Biochemist: The target is a DUF1934 domain-containing protein from Fusobacteriota, possibly a single domain of it: MKLRVKTTDSFGENYDKTFEATKEESNVGIKYTYSDEHAKVRIFILKDKIQIIRDGDIRSNKLLKENQKTSFAYKASYMSRNFEIFTKSLTIVDKKISAVYSIFEEDEILNELTLDIIEL

The starting nanobody, numbered sequentially, is: QVQLQESGGGLVQAGGSLRLSCAASGTTFSRYDFGWYRQAPGKERELVAGILSDGSTTYADSVKSRFTISRDNAKNTVYLQMNSLKPEDTAVYYCAADLEESFDYDYWGQGTQVTVSS

Predicted structure:
Amino acid sequence: MKLRVKTTDSFGENYDKTFEATKEESNVGIKYTYSDEHAKVRIFILKDKIQIIRDGDIRSNKLLKENQKTSFAYKASYMSRNFEIFTKSLTIVDKKISAVYSIFEEDEILNELTLDIIEL
Amino acid sequence: QVQLQESGGGLVQAGGSLRLSCAASGTTFSRYDFGWYRQAPGKERELVAGILSDGSTTYADSVKSRFTISRDNAKNTVYLQMNSLKPEDTAVYYCAADLEESFDYDYWGQGTQVTVSS
């Protein structure tokens, strides 16, 4: 199936790509799996949260829960960091997931992002 | 979107030198961390050198003291100076960029071939 992933940030960076993805449905949620040129990505859509795992030379694990601070683990070959995420809004409707969230380190806001994940 | 373009690869004799360049466009260059990676035929891609946005550097043990990574924020360019080249350094060299506090994506160049003859 086709999955469109769109991201923008507060610095004007943007990303908009469509992937051939595998969708797995269960009684606990939805899992999307796709590969870009450099990593395998798994997106878990659960009742009230989203987990996004990127597995490649640069690895990350983001957890998004509306109105909560959660963790964002980041690892590159030469360093690792743990950030915090605060999700302002998280909307999970049929075939579309939308989130607005901020990334923090030591209570300092580093960025704000908009994420849309769309089944095509 | 970030676009990366490598240049400076080629054929060189063992003991020689090359300088690779990675030109970046479509980004706020100073915010990004950069890395040089290489992949030889039949081998996994490996980190060669990295440079953080604050200028901190790291190197694979196999290239320490022979290679130097640097960045020029005014020219939006990352360099890899490769000295005392060995046949074992033969590989496709890739430039990669990431923004650790932003996207869940990294950006990669197309690669440049480095061939070291004995």

Structural biologist: All structures and binding effects here come from computation, not measurement.

Biochemist: What happens with L52P in the nanobody's CDR2 and D104N in CDR3?

Structural biologist: The design is predicted to bind much better and becomes the reference, the best so far. Pro52 packs against target Tyr78, as leucine does. Asn104 keeps the hydrogen bonds to target Arg54 and Ser60, and packs against Ser60 and Phe72 instead of Lys62. A neutral amide may suit that aromatic neighbor, though either edit could explain the gain.

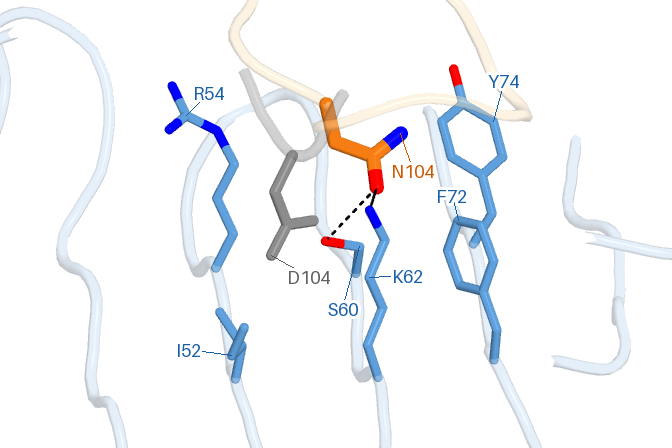
D104N near target Arg54, Ser60, Lys62 and Phe72, with the old side chain gray, the new one orange and target residues blue. The close-ups each come from a single predicted structure, whose polar contacts are dashed; a bond that most other predictions lack is treated as absent in the text.

Biochemist: And E101L with S102T, both in CDR3?

Structural biologist: The predicted effect is strongly negative. In the reference, Glu101 lies against target Phe83 and Leu110, while Ser102 hydrogen-bonds to target Asp9. Threonine's extra methyl might crowd that spot, but the new complex cannot be modelled reliably.

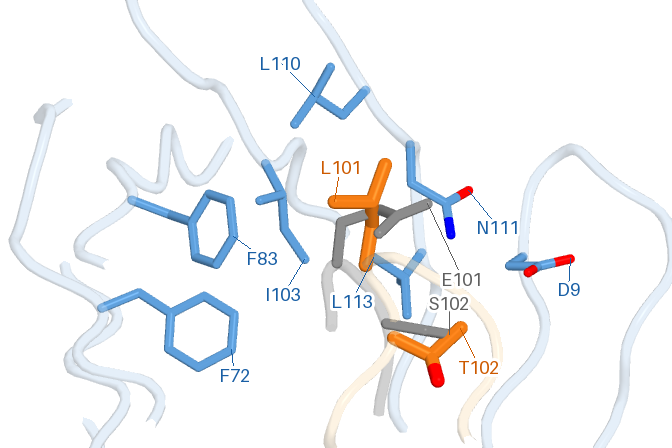
E101L and S102T near target Asp9, Phe83 and Leu110.

Biochemist: What about L99H and E100W in the same loop?

Structural biologist: Predicted binding is much worse, again without a reliable placement. Leu99 normally touches target Glu13, and Glu100 forms a salt bridge with target Arg81, which tryptophan cannot replace.

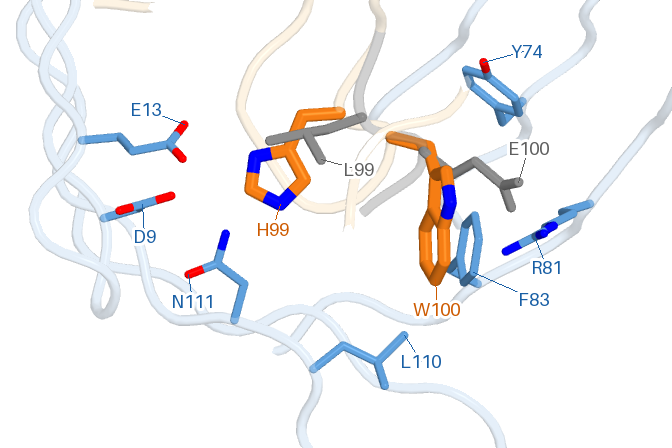
L99H and E100W near target Glu13, Tyr74, Arg81 and Phe83.

Biochemist: Suppose CDR3 takes S102M, Y105T and D106W.

Structural biologist: That is predicted to bind far worse. It removes Ser102's hydroxyl, Tyr105's ring against target Tyr15, and Asp106's charge opposite target Arg54. No dependable structure emerges to show which matters.

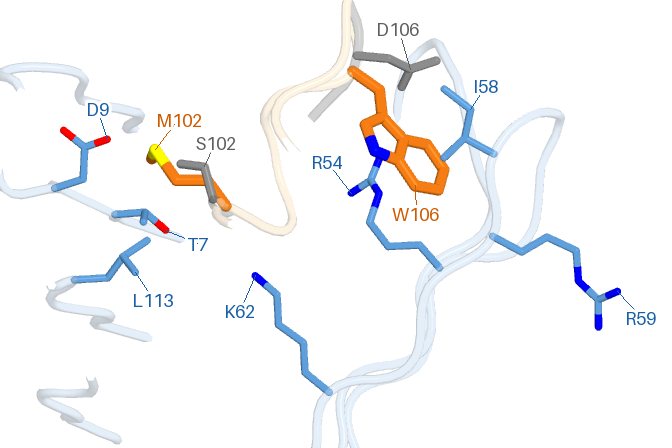
S102M and D106W near target Asp9, Arg54 and Ile58.

Biochemist: How do T58R in CDR2 and E100L fare?

Structural biologist: The predicted effect is large and negative. Arg58 still touches target Tyr78 and adds a hydrogen bond to its backbone, but binder Asp98 loses its bond to that tyrosine. Leu100 packs against target Tyr74, Met79 and Phe83, yet cannot pair with Arg81, a plausible cost.

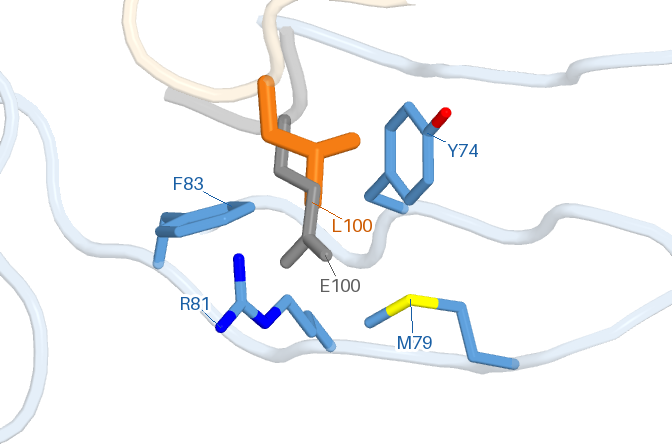
E100L near target Tyr74, Met79, Arg81 and Phe83.

Biochemist: What do E100D, S102H and D106R do?

Structural biologist: Together they are predicted to bind much worse. The shorter Asp100 touches only target Tyr74, so charge without reach seems insufficient. His102 keeps the bond to target Asp9 and adds packing, while Arg106 gives up the salt bridge to target Arg54 and bonds to Ser77.

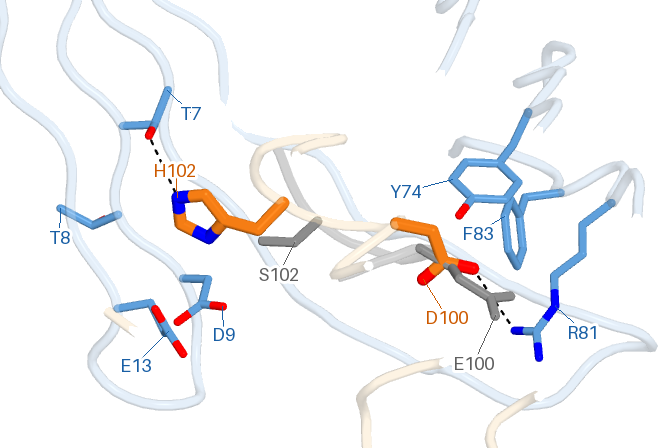
S102H and E100D near target Asp9, Glu13, Tyr74 and Arg81.

Biochemist: Next come D33N in CDR1, with L99N and E101V.

Structural biologist: This design is predicted to bind better and becomes the reference. Asn33 stays against target Tyr78, and Asn99 has no lasting contact. Val101 keeps the backbone bond to target Asn111 and adds target Ile103 to its neighbors Phe83 and Leu110. That oily patch plausibly prefers valine to a carboxylate.

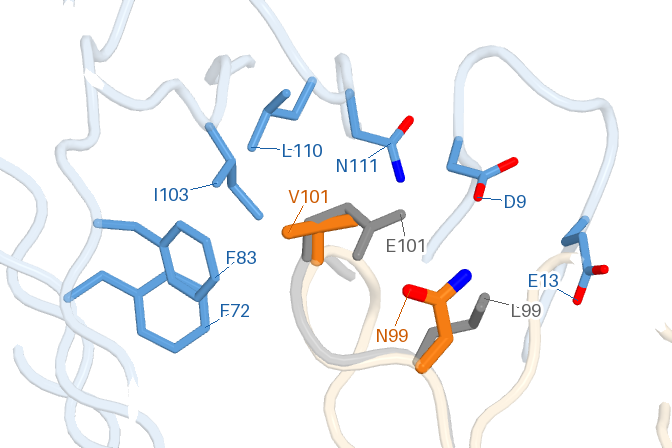
E101V and L99N near target Glu13, Phe83, Ile103 and Leu110.

Biochemist: What if N33D and V101E undo two of those edits?

Structural biologist: The predicted effect is sharply negative. Asp33 still meets target Tyr78, but Glu101 loses target Phe83 and Ile103. So L99N alone does not deliver the previous gain, which needs Asn33, Val101 or both.

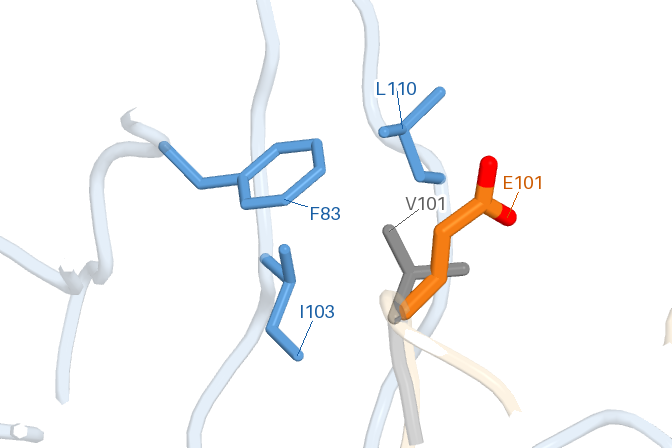
V101E near target Phe83, Ile103 and Leu110.

Biochemist: How about P52G with V101I?

Structural biologist: That pair is predicted to bind worse. Glycine gives up proline's packing against target Tyr78 and Met79, and may loosen CDR2. Ile101 keeps target Phe83 and Leu110 but misses Ile103 in this model.

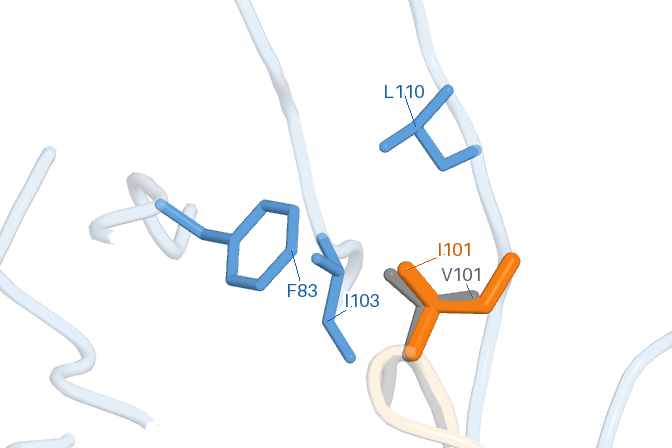
V101I near target Phe83, Ile103 and Leu110.

Biochemist: And V101I with F103T, also in CDR3?

Structural biologist: The predicted effect is positive, making this the reference. Ile101 reaches target Phe83, Ile103 and Leu110 here, which casts suspicion on glycine in the previous design. Binder Thr103 touches only target Thr7 and Tyr15, much less than phenylalanine covers, while binder Thr58 gains a bond to the backbone of target Tyr78. The contacts do not clearly explain the improvement.

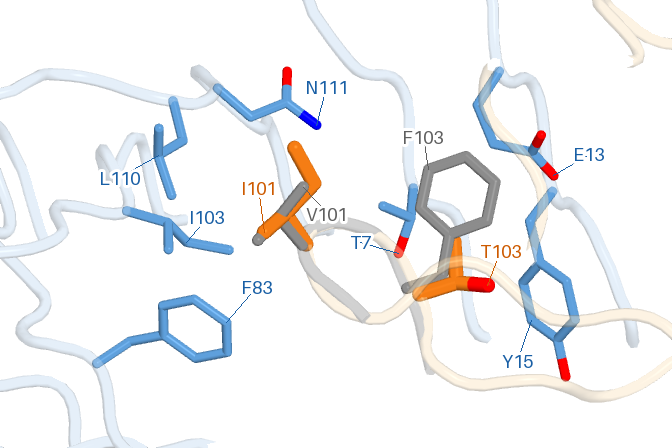
F103T and V101I near target Thr7, Tyr15, Phe83 and Ile103.

Biochemist: What follows from G50D in CDR2 and E100F?

Structural biologist: The design is predicted to bind far worse. Phe100 keeps target Tyr74 and Phe83 but loses Met79 and the Arg81 salt bridge. Gly50 only grazes target Tyr78; aspartate bonds to neighboring Ser77, but binder Asn33 and Pro52 lose their hold on the tyrosine.

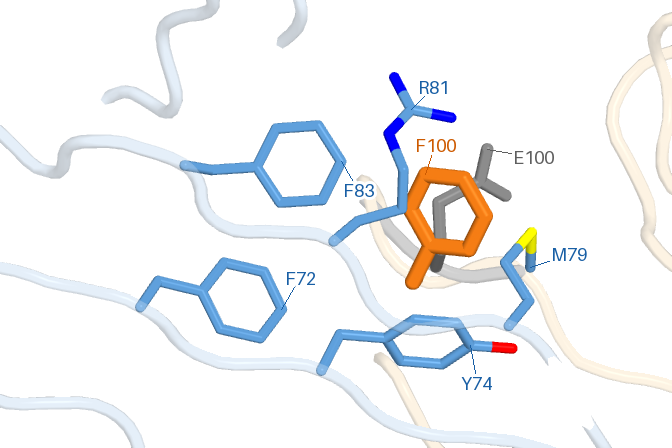
E100F near target Tyr74, Met79, Arg81 and Phe83.

Biochemist: Consider F34M in CDR1 and D98Y in CDR3.

Structural biologist: Their predicted effect is strongly negative. Binder position 34 has little contact either way. Tyr98 packs against target Ile58, Tyr74 and Ala76 but loses aspartate's hydrogen bonds to Tyr74 and Tyr78, which extra bulk apparently cannot replace.

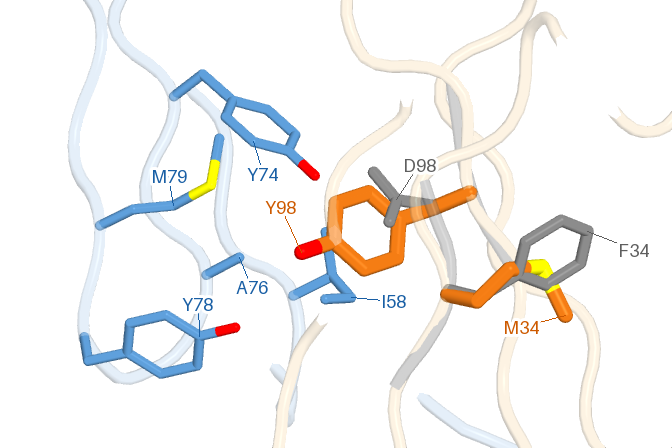
D98Y and F34M near target Ile58, Tyr74, Ala76 and Tyr78.

Biochemist: What about E100L with D106F?

Structural biologist: Predicted binding is much worse. The binder gives up Glu100's salt bridge to target Arg81 and Asp106's to target Arg54. Phe106 packs against target Asp57, Ile58 and Tyr78, and binder Asp54 picks up Arg81, but neither seems to compensate.

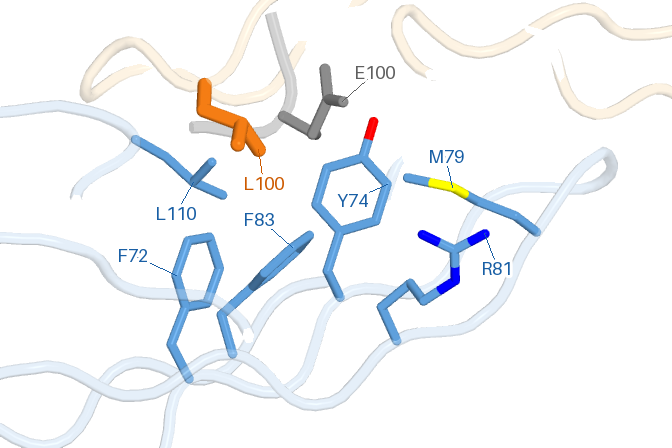
E100L near target Tyr74, Met79, Arg81 and Phe83.

Biochemist: And D98S with Y107R, toward opposite ends of CDR3?

Structural biologist: They are predicted to bind far worse. Ser98 bonds to target Tyr74 but loses Tyr78 and Ile58. Arg107 drops tyrosine's hydrogen bond to target Glu13 and brings a positive charge near target Lys17, probably a repulsive pairing.

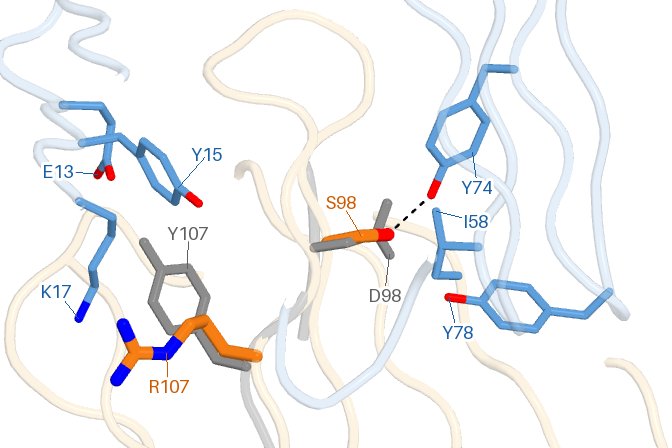
D98S and Y107R near target Glu13, Lys17, Tyr74 and Tyr78.

Biochemist: How does the design with Y105W and D106E do?

Structural biologist: The predicted effect is heavily negative. Tyr105 packs against target Tyr15, Asp36 and His38 and hydrogen-bonds to Lys17 and Glu37; tryptophan loses all of that and merely brushes Arg54. Glu106 retains the salt bridge to target Arg54, so the tyrosine looks like the greater loss.

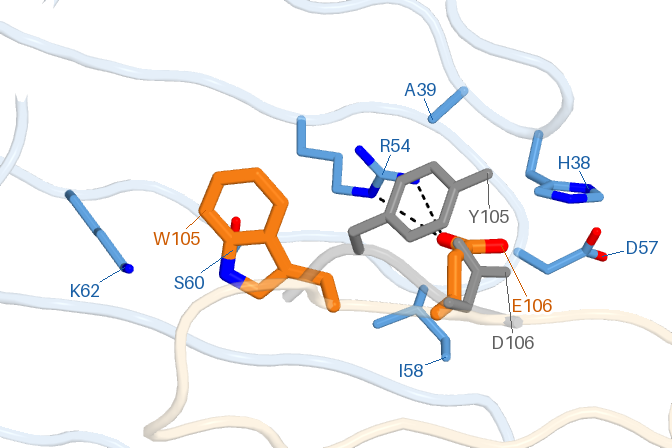
Y105W and D106E near target His38, Arg54 and Ile58.

Biochemist: What happens with R31K in CDR1 and G50D?

Structural biologist: The design is predicted to bind much worse. Lys31 rests against target Phe11 as arginine does. Asp50 finds no stable partner, while binder Asn33 and Pro52 again lose target Tyr78, suggesting that a side chain at 50 disturbs this patch.

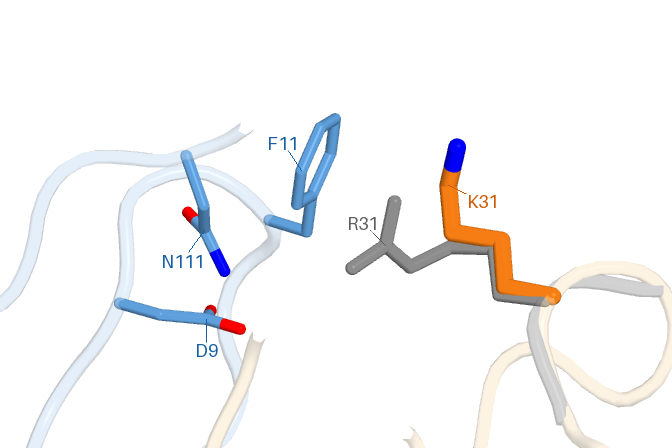
R31K near target Asp9, Phe11 and Asn111.

Biochemist: And G50W with N104Q?

Structural biologist: Another large negative effect is predicted. Trp50 makes no lasting contact, and the same packing against target Tyr78 disappears. Gln104, one carbon longer than asparagine, loses the bonds to target Arg54 and Ser60 and the packing against Phe72, so length probably matters there.

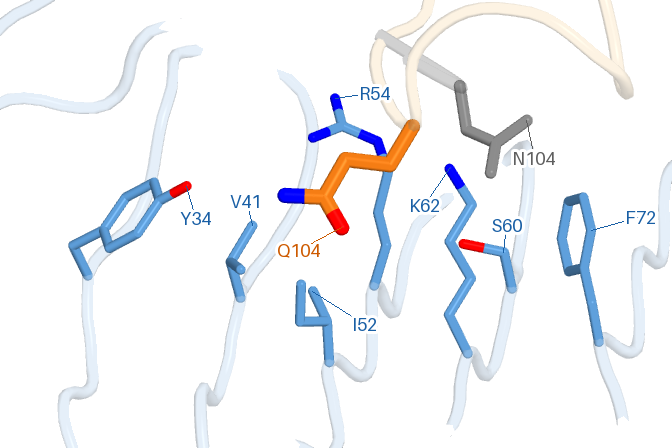
N104Q near target Arg54, Ser60, Lys62 and Phe72.

Biochemist: What about I101Y with Y105H?

Structural biologist: This is predicted to bind far worse. Tyr101 keeps the same target partners as isoleucine, whereas His105 retains only target Tyr15. The missing bonds to target Lys17 and Glu37 are a likely cost, although neither edit is isolated.

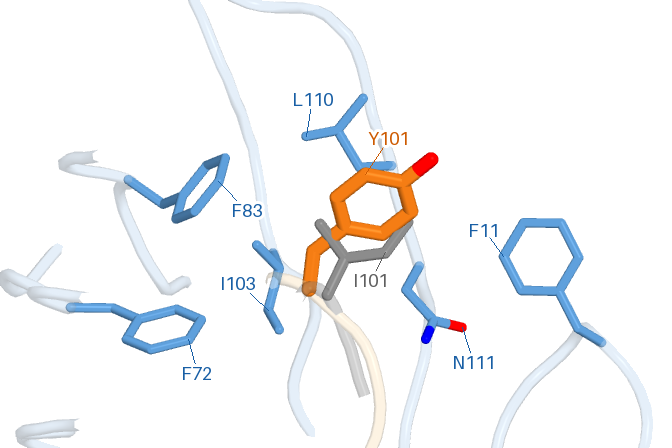
I101Y near target Phe83, Ile103, Leu110 and Asn111.

Biochemist: Which design is best overall?

Structural biologist: The one carrying D33N, L52P, L99N, E101I, F103T and D104N. It has a confidently modelled interface and is predicted to bind much better than the start: QVQLQESGGGLVQAGGSLRLSCAASGTTFSRYNFGWYRQAPGKERELVAGIPSDGSTTYADSVKSRFTISRDNAKNTVYLQMNSLKPEDTAVYYCAADNEISTNYDYWGQGTQVTVSS

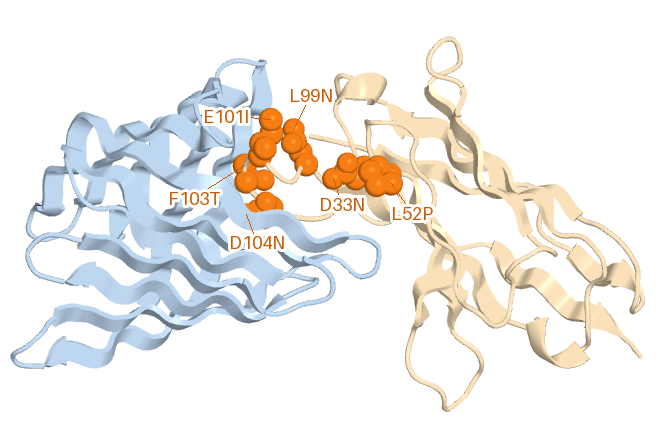
The final complex, with the target pale blue, the binder pale orange and side chains that differ from the start as orange spheres.

Biochemist: So what does this target want from a binder?

Structural biologist: Edits come in groups, so individual preferences are inferences. The predictions favor a CDR3 that carries most of the interface against the target's strands. They favor binder Asp98 for bonding to target Tyr74 and Tyr78, Glu100 for reaching Arg81, and Asp106 for pairing with Arg54. Binder position 101 suits valine or isoleucine against target Phe83, Ile103 and Leu110. Small polar residues fit next: Ser102 at target Asp9, Thr103 at Thr7 and Tyr15, and Asn104 at Ser60 and Phe72. Binder Tyr105 supplies both ring packing and hydrogen bonds.

Outside CDR3, the predictions favor binder Asn33, Pro52 and Thr58 around target Tyr78, with Gly50 left small. They disfavor trading the acids at 98, 100 and 106 for hydrophobic bulk, shortening Glu100, enlarging Ser102 or Asn104, replacing Tyr105, and placing a positive charge beside target Lys17.